# Nanobody variants against a Chloroflexota ester cyclase

The surface covered by this nanobody lay on an ester cyclase from a Chloroflexota bacterium, where a helix ran beside exposed β-strands and their adjoining loops. It offered hydrophobic side chains, acidic groups and backbone available for hydrogen bonding. All structures and effects here came from comparing computed models, and none was measured.

Target sequence: MSAQANAALAHKIYQLFNENKLDAVLALATEDVEIILVPCGQTFHGREGFREFMESFKRAFPDILITDIIHQIATDDAVVNEFKASGAHTGPLMTPVIKLPPTGRTVGFTACEVWEIRDGKLAILRNYQDVAGILRQLGVSV

Starting nanobody (VHH) sequence: DVQLVESGGGLVQPGGSLRLSCAASESISGILALAWYRQGPGEQRELVAVITSGGRTRYADSVKGRFTISRDNAKNMVYLLMSNLRPEDTAVYYCNRFFGGPWGQGTQVTVSS

A model of the two together, with the target as the first chain:
Amino acid sequence: MSAQANAALAHKIYQLFNENKLDAVLALATEDVEIILVPCGQTFHGREGFREFMESFKRAFPDILITDIIHQIATDDAVVNEFKASGAHTGPLMTPVIKLPPTGRTVGFTACEVWEIRDGKLAILRNYQDVAGILRQLGVSV
Amino acid sequence: DVQLVESGGGLVQPGGSLRLSCAASESISGILALAWYRQGPGEQRELVAVITSGGRTRYADSVKGRFTISRDNAKNMVYLLMSNLRPEDTAVYYCNRFFGGPWGQGTQVTVSS
């Protein structure tokens, strides 16, 4: 797939995430997709794992939206996306390393995701984010 | 960087309507989420309405059913149609990216008793 087509795929997946069309997101991933949430040491396997990855963010931040792709580097088989996202912490934030009941606070953060593309579909996603910055905004000392 | 300029505010009687406009300096077709906020006297800025690039909308409970957000990507405009206005809707209204910044001057809406 061309670098241009892979960059467009990233825009489409983020748009569908914002539209809460998660089944459509899953259809743009391979059946054996791997999602690696690097700051938490957590891996989600297959399309069902990818759904849980996305749903975990939407549970903690039910109004979460990706607002901009601010920097993007694409090749014929990979995309690196630097993006901004925001949401209010009105649901529980539950990861292997963080257990935080709702604080009511709003967070804004920049994340970087490294995608590997196979046959025009997302095959591997590694998510990097500033967990310390998120925790400070939520009122947690770090 | 895209500048967003609000207009269309004014003085209106309770029960009245206003249409706020937000003009962008550049294309908004690539902005994934846009929103209207408001700040009343002595209050913190609060989210009023959100619209995504695909047209999905969300509203604060206090305005649901009375306000309508829309966007026209061809004209680089975001709108807030406000109907059945109440005194508690009195505020400076701002248009921005969803939880973005920096903030413009806003447009004052005053609902007089």
């Amino acid at each position: 797939m061309s670098a241009q087509a892979n960059a467009a795929l990233a825009h489409k997946i983020y748009q569908l995430f914002n539209e809460n069309k998660l089944d459509a997101v899953l259809a743009l991933a391979t059946e054996d997709v791997e999602i690696i949430l690097v700051p938490c040491g957590q891996t989600f396997h297959g399309r069902e794992g990818f759904r849980e990855f996305m749903e975990s963010f939407k549970r903690a931040f039910p109004d979460i939206l990706i607002t901009d792709i601010i920097h993007q580097i694409a090749t014929d088989d990979a995309v690196v996306n630097e993006f901004k996202a925001s949401g209010a912490h009105t649901g529980p934030l539950m990861t292997p390393v963080i257990k935080l009941p709702p604080t009511g606070r709003t967070v804004g953060f920049t994340a970087c995701e490294v995608w590997e593309i196979r046959d025009g579909k997302l095959a591997i996603l590694r998510n990097y984010q500033d967990v310390a910055g998120i925790l400070r905004q939520l009122g947690v000392s770090v | 960087d895209v500048q967003l300029v609000e207009s269309g505010g004014g003085l209106v009687q309770p029960g009245g309507s206003l249409r706020l406009s937000c003009a962008a300096s550049e294309s908004i077709s690539g902005i994934l989420a846009l929103a209207w906020y408001r700040q009343g006297p002595g209050e913190q800025r609060e989210l009023v309405a959100v619209i995504t690039s695909g047209g999905r909308t969300r509203y604060a409970d206090s305005v649901k059913g009375r306000f309508t957000i829309s966007r026209d990507n061809a004209k680089n405009m975001v709108y807030l149609l406000m109907s059945n206005l109440r005194p508690e809707d009195t505020a400076v209204y701002y248009c921005n990216r969803f939880f973005g910044g920096p903030w413009g001057q806003g447009t004052q809406v005053t609902v007089s008793s």

Residues were numbered sequentially along each chain, without an antibody numbering scheme. In the starting model, binder Leu32 in CDR1 paired its backbone with that of target Thr67, while binder Ala33, Val50, Thr52 and Phe98 gathered around target Leu65. CDR2 hydrogen-bonded to Asn18 and Glu19 on the target helix, and binder Arg97 in CDR3 formed a salt bridge with target Asp68. Each variant was built on the current lead, meaning the best design up to that point, and compared with it.

## 1. L32F

With L32F, predicted binding to the target got worse. Binder Leu32 had rested against target Ile66 and Thr67, alongside its backbone hydrogen bond to Thr67. With phenylalanine there, the nanobody could not be placed reliably, so there were no new contacts to interpret. A rigid aromatic ring may have fitted poorly where the two backbones met. The starting design remained the current lead.

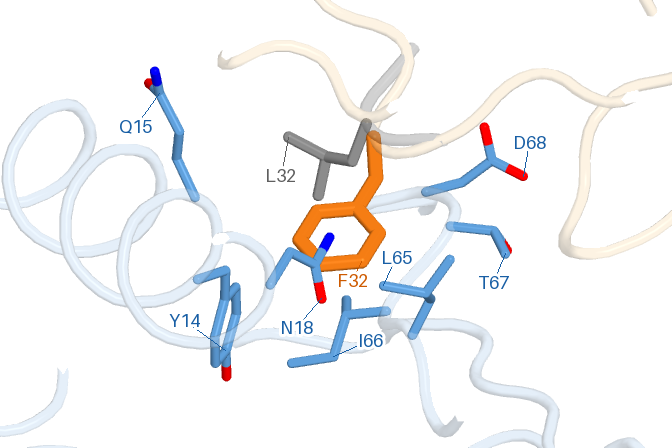
L32F is overlaid on the earlier pose near target Ile66 and Thr67, with the old side chain in gray, the new one in orange and target residues in blue. The close-ups each come from a single predicted structure, whose polar contacts are dashed; the text goes by what most predictions agree on, which may be fewer bonds.

## 2. S53A

For the S53A variant, binding was expected to be weaker than the current lead's. Binder Ser53 in CDR2 had only grazed target Gln15 and Glu19, yet the alanine variant had no dependable binding pose. Such light contacts did not explain the result, although the hydroxyl might have helped shape the loop. Serine was retained.

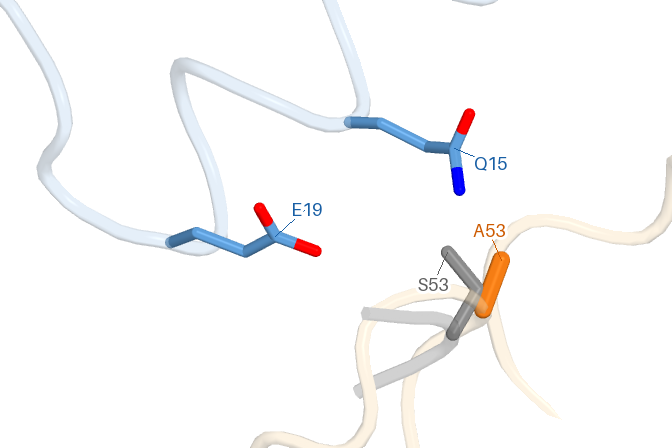
S53A is shown beside target Gln15 and Glu19.

## 3. F99L

The F99L variant's affinity for the target was estimated to be higher than that of the current lead. In CDR3, binder Phe99 had leaned on target Ser86, whereas Leu99 also reached target Gly87 and Thr106. Elsewhere, binder Leu32 gained a contact with target Ile69. The smaller, branched side chain probably settled against these strands more closely than the flat ring had. F99L was carried forward.

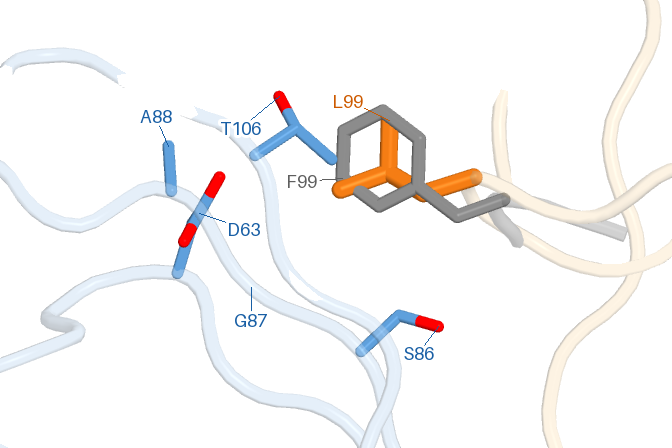
F99L is shown with target Ser86, Gly87 and Thr106.

## 4. L32F with Leu99 present

L32F, this time on the F99L background, was predicted to be a large loss for binding. Binder Leu32 had by then been touching target Ile69 as well as Ile66 and Thr67, and phenylalanine again left the complex uncertain. The same direction of change on both backgrounds suggested a local mismatch between the ring and this stretch of strand. The mutation was dropped.

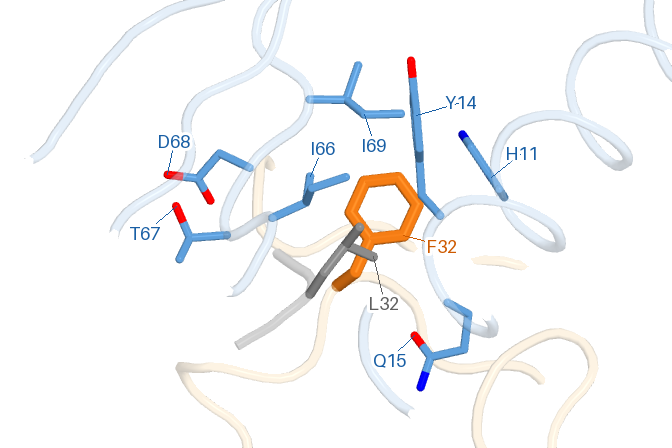
L32F is shown along target Ile66, Thr67 and Ile69.

## 5. T52H

When it came to T52H, modelled binding got much worse. Binder Thr52 had bridged helix and strand, hydrogen-bonding to target Glu19 while lying against target Leu65. Histidine can also form hydrogen bonds, but its ring is larger and holds its polar atoms farther from the backbone. That geometry may not have suited the gap, though no trustworthy pose was available to confirm it. Thr52 stayed.

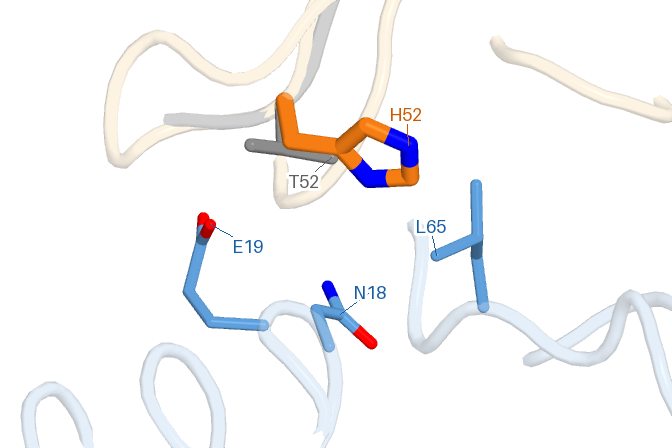
T52H is superimposed on the earlier pose beside target Asn18, Glu19 and Leu65.

## 6. A33F

For the A33F variant, expected binding was far weaker than the current lead's. The methyl group of binder Ala33 in CDR1 had sat against target Leu65 and Thr67, and the variant yielded no convincing complex. Where alanine already reached the target, there was probably too little room for a phenyl ring. Alanine was kept.

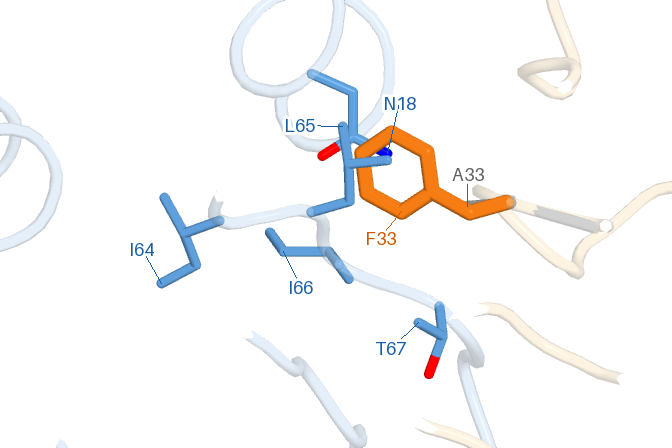
A33F is laid over the earlier pose next to target Leu65, Ile66 and Thr67.

## 7. F98V

The F98V variant's affinity was estimated to be much lower than that of the current lead. In that lead, binder Phe98 had spread across target Asp63, Leu65, Thr67 and Ser86. With valine, the nanobody's position became uncertain. Valine preserved hydrophobic character but was presumably too short to span the same patch, and the mutation was not adopted.

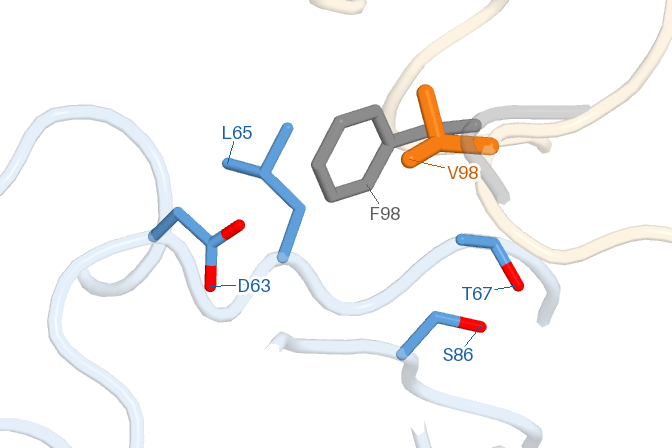
F98V is overlaid on the earlier pose with target Asp63, Leu65, Thr67 and Ser86.

## 8. L32Y

In the predictions, L32Y amounted to a heavy loss for binding. The fit of binder Leu32 against target Ile66, Thr67 and Ile69 gave way to a model with no reliable interface. Tyrosine, like phenylalanine, brought an aromatic ring to the backbone pairing, and its hydroxyl apparently offered no compensation. The current lead still carried F99L alone.

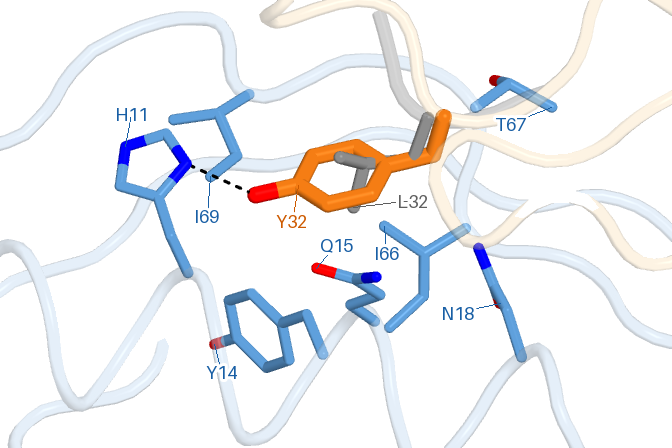
L32Y is shown among target Tyr14, Ile66, Thr67 and Ile69.

## 9. F98Y

With F98Y, predicted binding to the target got better. Binder Tyr98 kept the ring's contacts with target Leu65, Thr67 and Ser86, and it hydrogen-bonded to both the side chain and the backbone of target Asp63, which phenylalanine had merely touched. The added hydroxyl likely accounted for the gain by giving this acidic loop residue a polar partner. The improvement came even though binder Leu32 lost its contact with target Ile69. The current lead became F98Y/F99L.

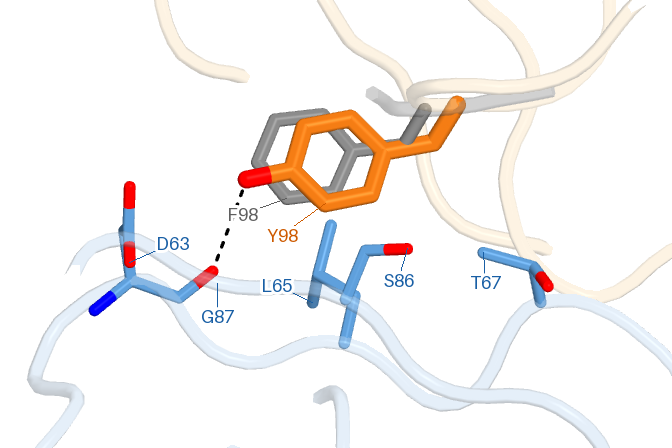
F98Y is shown with target Asp63, Leu65, Thr67 and Ser86.

## 10. G54S

For the G54S variant, binding was expected to be much weaker than the current lead's. Binder Gly54 in CDR2 had hydrogen-bonded through its backbone to target Glu19, and the serine variant could not be positioned with confidence. Glycine permits tight turns and close approaches, so adding a side chain may have distorted the loop or crowded the target helix. Glycine stayed in place.

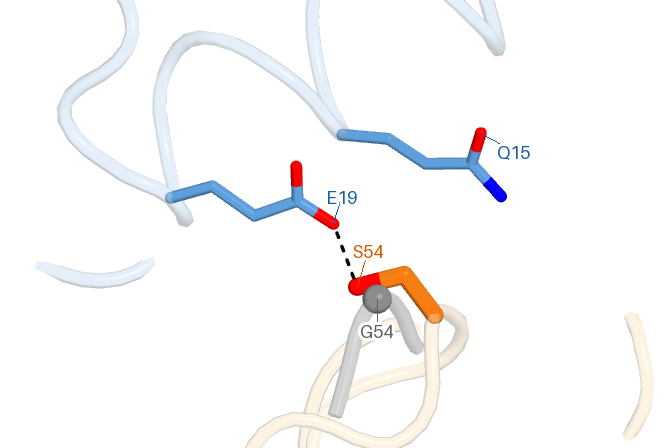
G54S is shown near target Gln15 and Glu19.

## 11. T52Y

The T52Y variant's affinity was estimated to be lower than that of the current lead. Binder Thr52 had contacted target Asn18 and Leu65 and hydrogen-bonded to Glu19. The variant adopted a different pose, in which Tyr52 hydrogen-bonded to target His11 and lay against His11, Asp68 and Ile69. The large ring probably did not fit the original site, and its new contacts came at the price of the earlier arrangement. The variant was set aside.

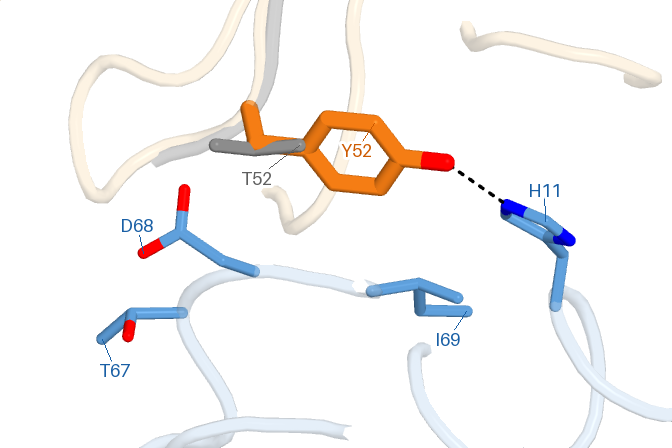
T52Y is shown with the earlier binder laid onto the new pose, near target His11, Asp68 and Ile69.

## 12. L32P

L32P was modelled as a major loss for binding. Binder Leu32 had supplied both packing against target Ile66 and Thr67 and a backbone hydrogen bond to Thr67, while the proline variant gave no credible pose. Proline lacks a backbone NH and restricts the chain's angles, either of which could have disrupted that pairing. Leucine was retained.

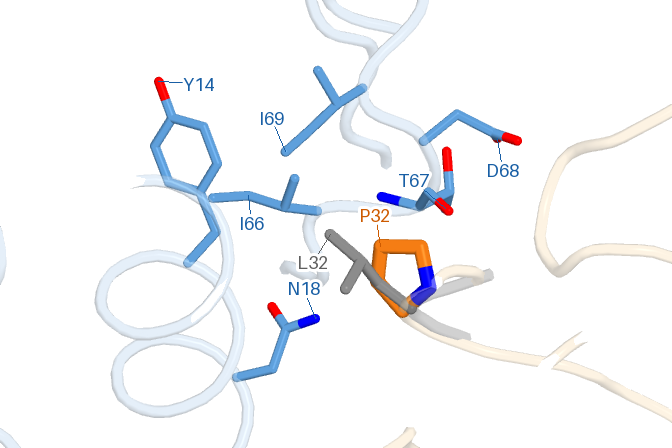
L32P is superimposed on the earlier pose along target Ile66, Thr67 and Asp68.

## 13. T52S

As for T52S, computed binding got far worse. Serine retained a hydroxyl like the one binder Thr52 had offered target Glu19, but no well-defined complex emerged. The missing methyl group may have been needed to fill the space by target Asn18 and Leu65. Together with the histidine and tyrosine results, this suggested a site closely matched to threonine's size and branching. The current lead was unchanged.

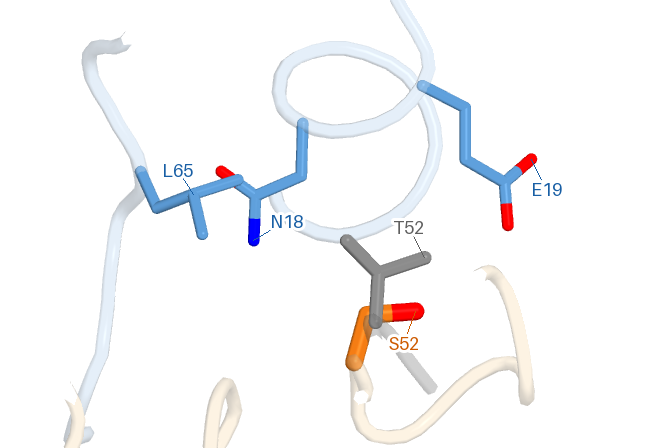
T52S is shown beside target Asn18, Glu19 and Leu65.

## 14. L32A

For the L32A variant, predicted binding was far weaker than the current lead's. Alanine could in principle have kept the backbone bond to target Thr67, but it lacked most of the side chain that had covered target Ile66 and Thr67, and its pose was unresolved. Since larger rings and proline had also fared poorly, binder position 32 seemed to depend on leucine's particular shape. Leu32 stayed.

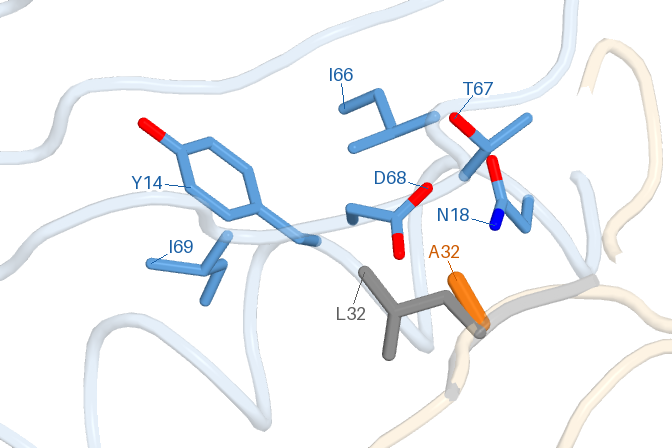
L32A is laid over the earlier pose near target Ile66, Thr67 and Ile69.

## 15. Y98L

The Y98L variant's affinity was estimated to be far below that of the current lead. The mutation removed both the hydroxyl that had bonded to target Asp63 and the ring that had covered target Leu65, Thr67 and Ser86, leaving no reliable placement. As with valine, an aliphatic side chain seemed unable to replace the ring, even though leucine had helped at neighbouring binder position 99. Tyr98 was kept.

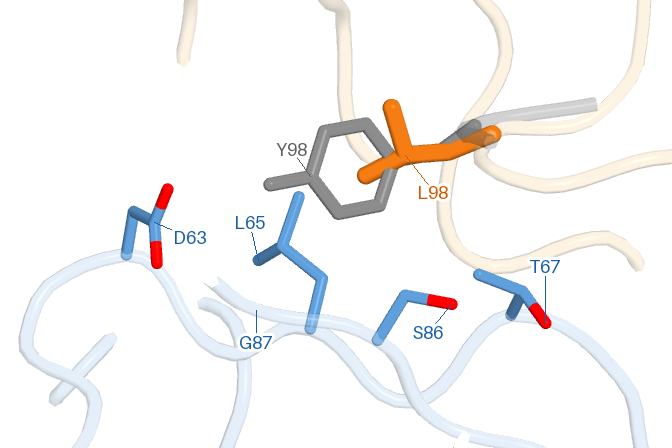
Y98L is overlaid on the earlier pose with target Asp63, Leu65, Thr67 and Ser86.

## 16. G30N

G30N came out as a predicted gain for binding. Binder Gly30 in CDR1 had only brushed target His11. Asn30 hydrogen-bonded to that histidine, rested against target Ile69 and formed a backbone-to-backbone hydrogen bond with it. Nearby, binder Leu32 traded its packing against target Thr67 for Ile69 while keeping its backbone bond to Thr67. Asparagine appeared to extend the pairing along the target strand and tie it to the helix. G30N was carried forward.

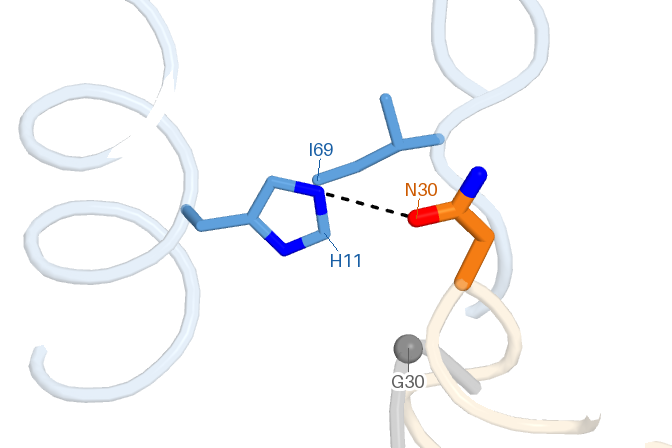
G30N is shown with target His11 and Ile69.

## Final design

The best design overall was G30N/F98Y/F99L. Its predicted binding was far better than that of the starting nanobody, and its interface was modelled with confidence.

Final sequence: DVQLVESGGGLVQPGGSLRLSCAASESISNILALAWYRQGPGEQRELVAVITSGGRTRYADSVKGRFTISRDNAKNMVYLLMSNLRPEDTAVYYCNRYLGGPWGQGTQVTVSS

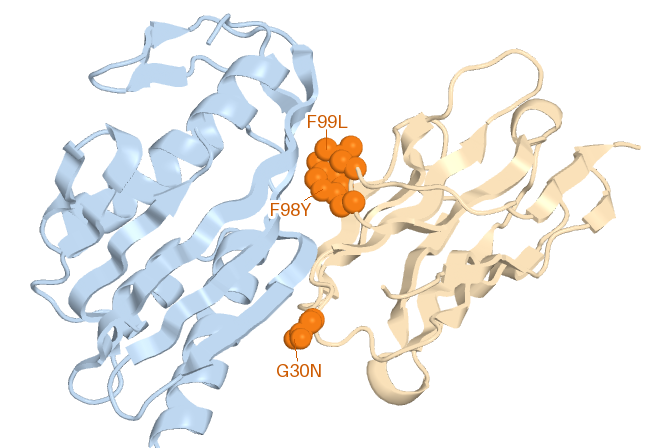
The whole final complex is shown with the target in pale blue, the binder in pale orange and the G30N/F98Y/F99L side chains as orange spheres.

## What this target wanted from a binder

The predictions favored a CDR1 that paired its backbone with target Thr67 and Ile69. This worked best with asparagine at binder position 30 to reach target His11, leucine at 32 against the target's isoleucines, and a small alanine at 33. In CDR3, they favored a hydroxyl-bearing ring at 98, covering target Leu65 and bonding to Asp63, and leucine over phenylalanine at 99. Binder Arg97 kept its salt bridge to target Asp68 but was never varied.

In CDR2, the models preferred the original Thr52, Ser53 and Gly54. In the final complex, binder Thr52 lay against target Asn18 and Leu65 without its earlier hydrogen bond to Glu19, so its shape may have mattered more than that bond.

The changes to avoid, by these predictions, were aromatic rings at binder positions 32, 33 and 52, smaller side chains at 32 and 52, proline at 32, alanine at 53, serine at 54, and valine or leucine at 98.